# Substitutions in a minibinder against a LytTR-type domain

The surface this minibinder covers is a patch of strands and loops on an HTH LytTR-type domain-containing protein from Idiomarinaceae. The patch mixes charged and hydrophobic side chains, and the 86-residue binder faces it with two helices and a loop.

Target: MTTPINYIPVKSIGRIRFIAVDDIVWIKGAANYVEIHLPDGMVLHRETLSSLEERLDPELFVRVHRSAIVNIEHLHEITSELGRYSLVELKNGQEIRIGNAYRRDLFQSLGLDAVS

Starting binder: HNKKLKKFSEKELKEGLKEAQVMLKDLEEMFKKFGPDASMFKNLMPFFGGYLDGLKDQVTTPEFKKKWNELKSSFEELKKKAKAAQ

The two are predicted to dock like this:
């Protein structure tokens, strides 16, 4: 049994910065690194997106793309392309494409099970 | 804590140089896999440069200077390859 983390410890030489997960807007990943996007900037952190996903609260943080996790509390709208809902827009204006493999879980988390 | 007077212990410097080696390897693999125009590569390159520069004034022993110089040289070679590939 694991409890979701409340802080991400981001290490640098002689220093650890604790990022409150409540401040996180969204997380972008590639290879062994993530960009942790906050309202006032971005922090680079060495961890895979999948590893970080496992440590975050799945009721608040949802994988929307192979390279993106969003905080549902920062979600503004989902918009359609060619009759299919395919883009997430966050309250800060960021747009993120919904990956096909992640659609079902995303829509279930949002209470939109009938939409595909 | 006054960042102007911050000094790293020998253990912290050794770990910092080891972490720099890991980051450089990751950058090289990222360049190979995704090329120089990938968003994450472009963000990590200046981050790594700043990390190395932050260590420069504190690597005073011959051993640490040698390791720092090797990392810096490899980083400059990576920058050269990335520029040529654009």
């Amino acid at each position: 049994m694991t409890t979701p983390i409340n802080y991400i410890p981001v290490k640098s030489i002689g220093r650890i910065r604790f990022i409150a997960v409540d401040d996180i807007v969204w997380i972008k990943g590639a290879a062994n690194y993530v960009e942790i996007h906050l309202p006032d900037g971005m922090v680079l952190h060495r961890e895979t997106l999948s590893s970080l996903e496992e440590r975050l609260d799945p009721e608040l943080f949802v994988r929307v793309h192979r390279s993106a996790i969003v905080n549902i509390e920062h979600l503004h709208e989902i918009t359609s392309e060619l009759g299919r809902y395919s883009l997430v827009e966050l309250k800060n204006g960021q747009e993120i494409r919904i990956g096909n493999a992640y659609r079902r879980d995303l829509f279930q988390s949002l209470g939109l099970d009938a939409v595909s | 804590h006054n960042k102007k007077l911050k000094k790293f212990s020998e253990k912290e410097l050794k770990e910092g140089l080891k972490e720099a080696q890991v980051m450089l390897k990751d950058l090289e693999e990222m360049f190979k896999k995704f090329g120089p125009d990938a968003s994450m590569f472009k963000n990590l390159m200046p981050f790594f440069g700043g990390y190395l520069d932050g260590l420069k004034d504190q690597v005073t022993t011959p051993e640490f200077k040698k390791k720092w110089n090797e990392l810096k040289s490899s980083f400059e070679e990576l920058k050269k390859k990335a520029k040529a590939a654009q």

All structures and outcomes here are computed by comparing predicted complexes, and none is measured. Each variant is built on and judged against the baseline, the best design so far. Residues belong to the binder unless marked as the target's.

## M23N and M40Y

Problem: What happens when two methionines change, with M23N in helix 1 and M40Y in helix 2?

Solution: The variant ranks far lower and has no reliable pose. M23 only grazes target Y33, whereas M40 lies against target G29, A30, Y33, V34 and E35. A rigid ring may not fit where flexible methionine does, though either substitution could be responsible.

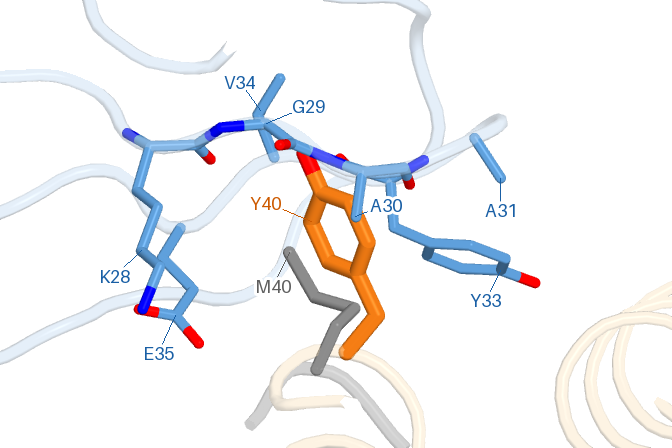
M40Y overlaid on the baseline pose near target A30, Y33 and E35, with the old side chain gray, the new one orange and target residues blue. Only one of the repeated predictions is pictured each time, with dashes for its possible hydrogen bonds; some don't hold up in repeat predictions, and the text doesn't count them.

## K33N and N43K

Problem: How does the binder fare with K33N in helix 1 and N43K in helix 2?

Solution: Predicted binding is improved, and both substitutions enter the baseline. N43 hydrogen-bonds to target E35; K43 instead packs against it and forms a salt bridge, while M40 loses target G29. Position 33 makes no lasting contact either way, so the charge pair is the likelier cause, although it is not tested alone.

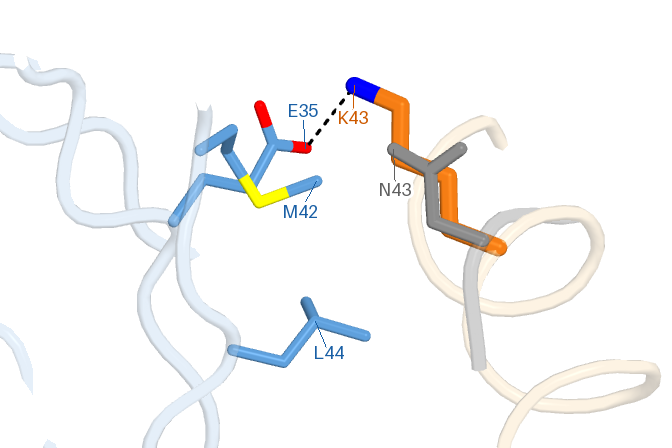
N43K beside target E35, M42 and L44.

## M40W

Problem: What does tryptophan do at position 40 of helix 2?

Solution: Predicted affinity is far lower. Methionine's fit against target A30, Y33, V34 and E35 gives way to an uncertain pose. Together with the tyrosine variant, this suggests the site cannot accommodate a bulky ring.

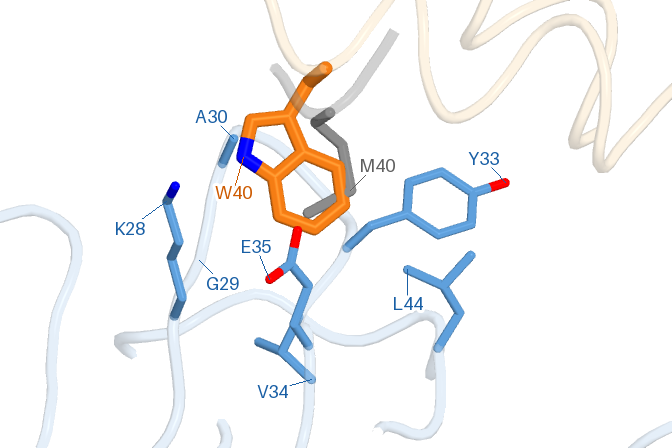
M40W near target A30, Y33, V34 and E35.

## E12H

Problem: Does it matter if histidine replaces this glutamate in helix 1?

Solution: The variant ranks lower. Both side chains merely brush target I13 and G14. Farther away, M40 loses its packing on target E35, but the local contacts offer no explanation.

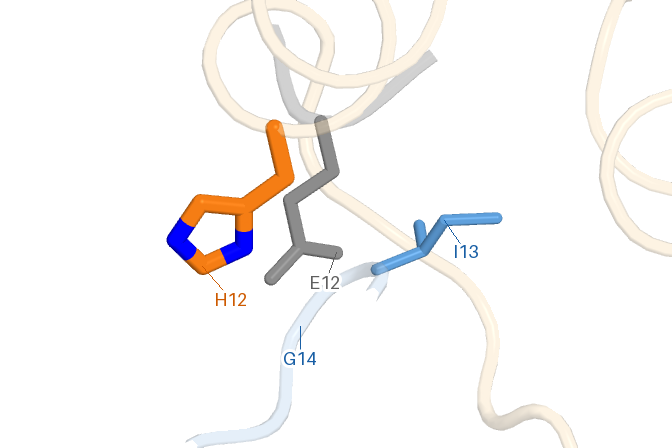
E12H beside target I13 and G14.

## L55Y

Problem: What follows from exchanging this helix 2 leucine for tyrosine?

Solution: Predicted binding is reduced. Both residues rest on target I13, and M40 even gains contact with target L44. Leucine may match the branched isoleucine better than a flat ring does, but the contacts leave this open.

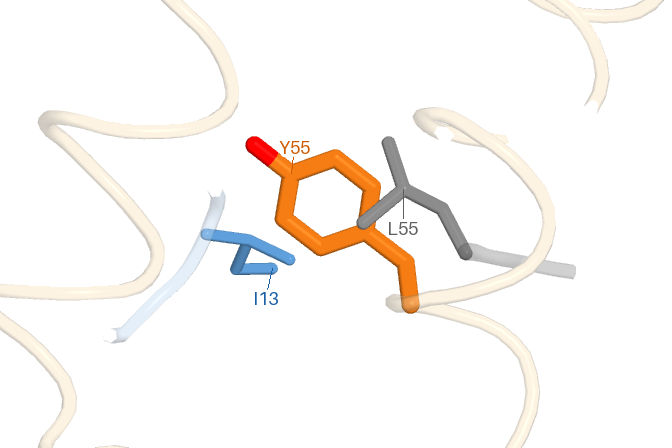
L55Y beside target I13.

## S9T and P46A

Problem: What is the effect of S9T in the loop together with P46A in helix 2?

Solution: This pair ranks higher and is carried forward. Neither position holds a steady contact before or after, though E12 now packs on target G14. Alanine generally suits a helix better than proline, so the benefit may be structural; the two substitutions cannot be separated.

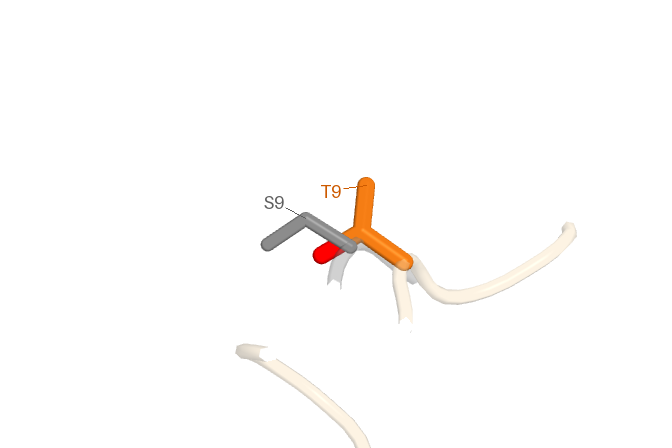
S9T, with no target residue close enough to draw.

## E19L and M30E

Problem: What if helix 1 loses one glutamate through E19L and gains another through M30E?

Solution: Predicted binding is greatly reduced. Position 19 stays clear of the target. M30 packs on target Y33, but E30 only skims target A31, and M40 loses target V34. Putting a charge in place of a hydrophobic contact is the probable cost, though E19L may contribute.

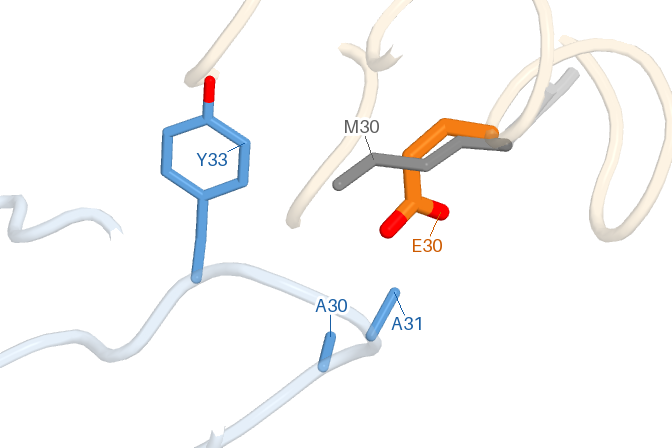
M30E near target A30, A31 and Y33.

## E19L and F47H

Problem: How does E19L fare when paired with F47H in helix 2?

Solution: Predicted binding is essentially unchanged, so the baseline stays. L19 makes no steady contact, and histidine's ring packs on target L44 as phenylalanine's does. This hints that M30E drives the previous loss, although effects within a pair can cancel.

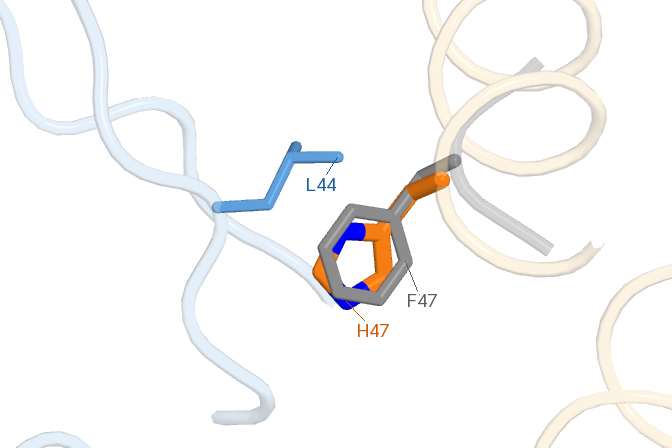
F47H beside target L44.

## G16E

Problem: What comes of giving this helix 1 glycine an acidic side chain?

Solution: Predicted affinity is higher, and G16E joins the baseline. Glycine scarcely reaches target I13, whereas glutamate forms a salt bridge with target K11 and a hydrogen bond to the backbone of target G14. F8 replaces E12 in packing on target G14, and F47 and Y51 gain target S12. The new polar links plausibly seat the binder more closely here.

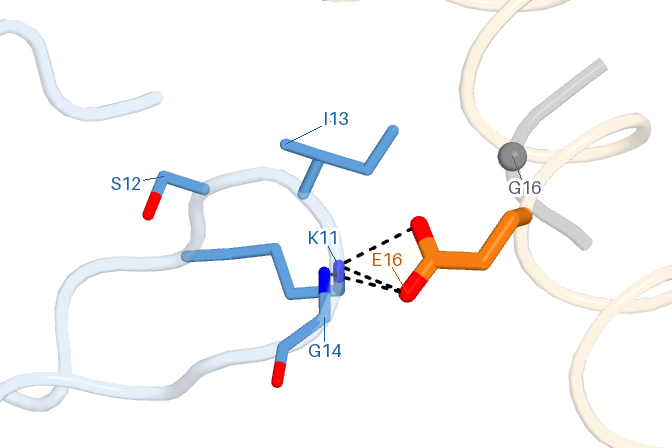
G16E near target K11, S12, I13 and G14.

## D26E and F47A

Problem: What results from lengthening an acid in helix 1, D26E, while shortening a side chain in helix 2, F47A?

Solution: The design ranks far lower. E26 keeps aspartate's hydrogen bond and packing with target Y33 and its salt bridge with target R46, and adds target N32. A47 loses target S12 and hardly reaches target L44, which the binder's own L44 now touches. V22 loses target R46, M30 loses target Y33, and E16 loses its backbone hydrogen bond. The missing ring and a shift caused by the longer acid could both contribute.

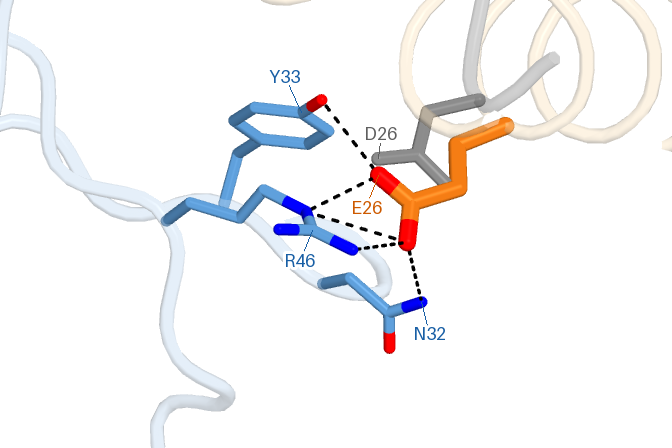
D26E beside target N32, Y33 and R46.

## S39D

Problem: What does a negative charge do at position 39 of helix 2?

Solution: It leaves predicted affinity about level. In this baseline, serine sits at the fringe of target K28 and E35. Aspartate forms a salt bridge with the lysine but also approaches the glutamate, so attraction and repulsion may cancel.

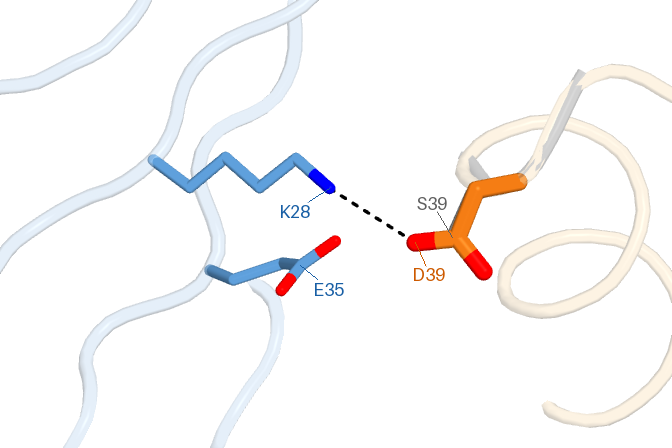
S39D near target K28 and E35.

## E19D

Problem: Does shortening this helix 1 acid by one carbon make a difference?

Solution: The variant ranks about the same and is not kept. E19 grazes target K11, while D19 forms a salt bridge with it. Since E16 already pairs with that lysine, a second partner may add little.

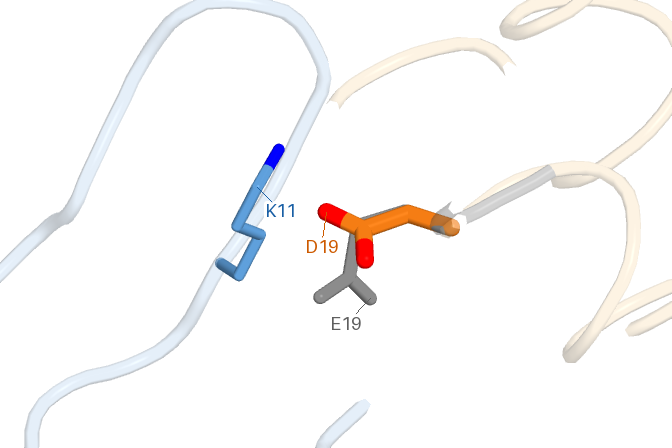
E19D beside target K11.

## F34L and G50Y

Problem: What happens when F34L removes a ring from helix 1 and G50Y adds one to helix 2?

Solution: Predicted binding is practically unchanged. Position 34 trades a glancing contact with target A31 for one with target A30, and position 50 engages nothing steadily. K43 gains packing on target L44, but both substituted positions appear peripheral.

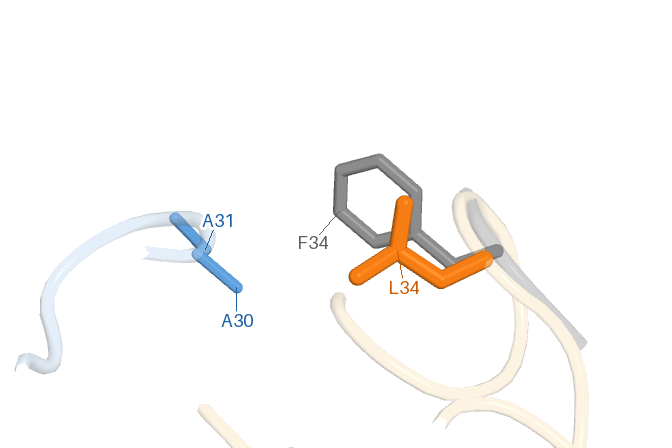
F34L near target A30 and A31.

## K3E and V22T

Problem: How does the binder respond to a charge reversal in the loop, K3E, plus V22T in helix 1?

Solution: Its rank hardly moves. Neither K3 nor E3 holds a contact in this setting. Threonine, similar in shape to valine, keeps the packing on target R46, which may be why its hydroxyl is tolerated.

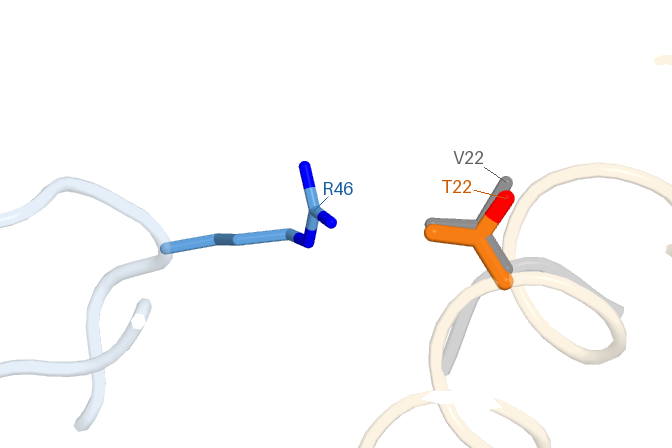
V22T beside target R46.

## Y51K

Problem: What is the outcome of putting lysine in place of this helix 2 tyrosine?

Solution: Predicted affinity is much lower. Tyrosine hydrogen-bonds to target K11 and covers target S12 and I13; lysine retains only a trace of contact with target I13. The salt bridge to target K11 also passes from E16 to E19. Lost ring packing and a positive charge near a target lysine probably both hurt.

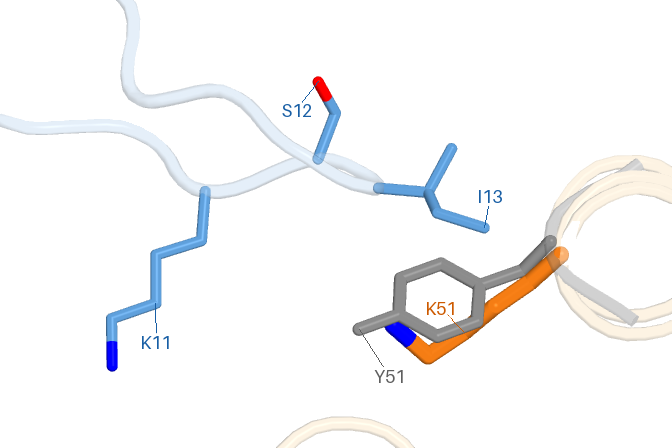
Y51K near target K11, S12 and I13.

## F47S

Problem: What does a small polar residue do at position 47 of helix 2?

Solution: This variant ranks far lower. Phenylalanine spans target S12 and L44, but serine only brushes the leucine, and Y51 loses target S12 too. The ring seems both to fill space and to support its neighbor.

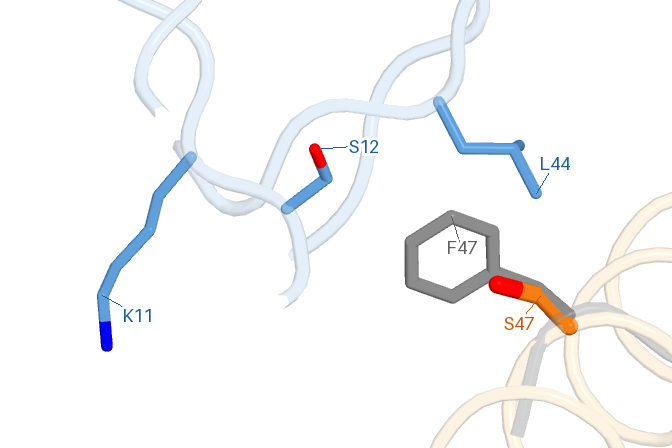
F47S near target K11, S12 and L44.

## F47H

Problem: How does F47H behave alone, on the current baseline?

Solution: Predicted binding is reduced. Histidine keeps target L44, but neither it nor Y51 packs on target S12. Those contacts arrive with G16E, so the earlier, neutral variant containing F47H may have had less to lose, though it also carried E19L.

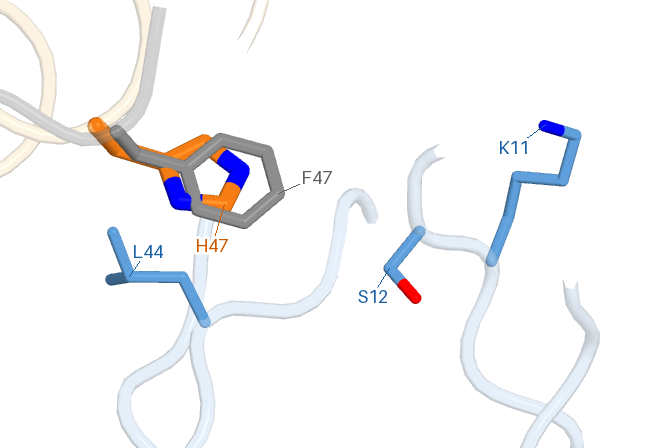
F47H near target K11, S12 and L44.

## F47Y and L55N

Problem: What happens when helix 2 becomes more polar through F47Y and L55N?

Solution: The pair ranks far lower. Y47 keeps target L44 but loses target S12, as does Y51, and N55 largely withdraws from target I13. E16 loses its backbone hydrogen bond, while E19 gains a salt bridge with target K11. Both sites probably prefer nonpolar packing, but their shares of the loss are unknown.

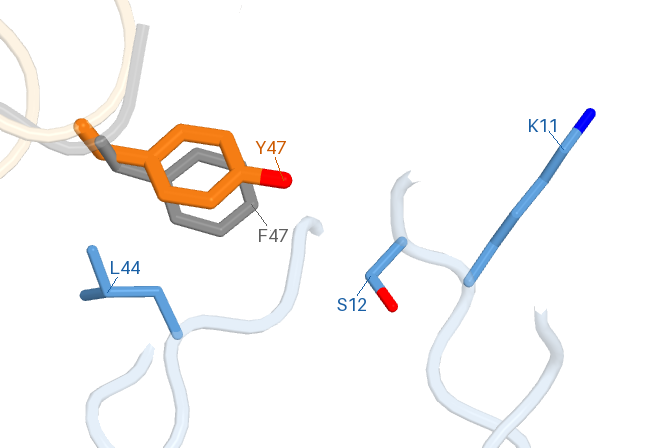
F47Y near target K11, S12 and L44.

## What this target wants

The best design is the G16E variant, which also carries S9T, K33N, N43K and P46A. It ranks far higher than the starting binder, and its interface is predicted with confidence.

Final binder: HNKKLKKFTEKELKEELKEAQVMLKDLEEMFKNFGPDASMFKKLMAFFGGYLDGLKDQVTTPEFKKKWNELKSSFEELKKKAKAAQ

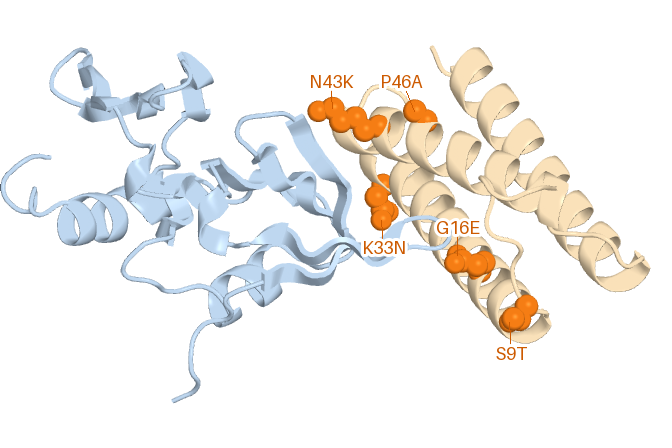
The final complex, with the target pale blue, the binder pale orange and side chains that differ from the start as orange spheres.

The predictions favor hydrophobic packing in two areas. Around target Y33 lie M30, the binder's L44 and a flexible M40, which also reaches target A30, V34, E35 and L44. Around target S12 and I13 lie F8, Y51, L55 and F47, whose nonpolar ring extends to target L44.

They also favor complementary charges: E16 against target K11, K43 against target E35, and D26 against target R46, with a hydrogen bond to target Y33. V22 rests on target R46, where similarly shaped threonine appears tolerated.

The predictions argue against bulky rings at 40, smaller or more polar residues at 47, lysine at 51, tyrosine at 55 and histidine at 12. On evidence from paired substitutions, they also discourage an acid at 30 and asparagine at 55. Extra salt bridges bring no predicted gain where the target's charge already has a partner or a repelling charge lies alongside.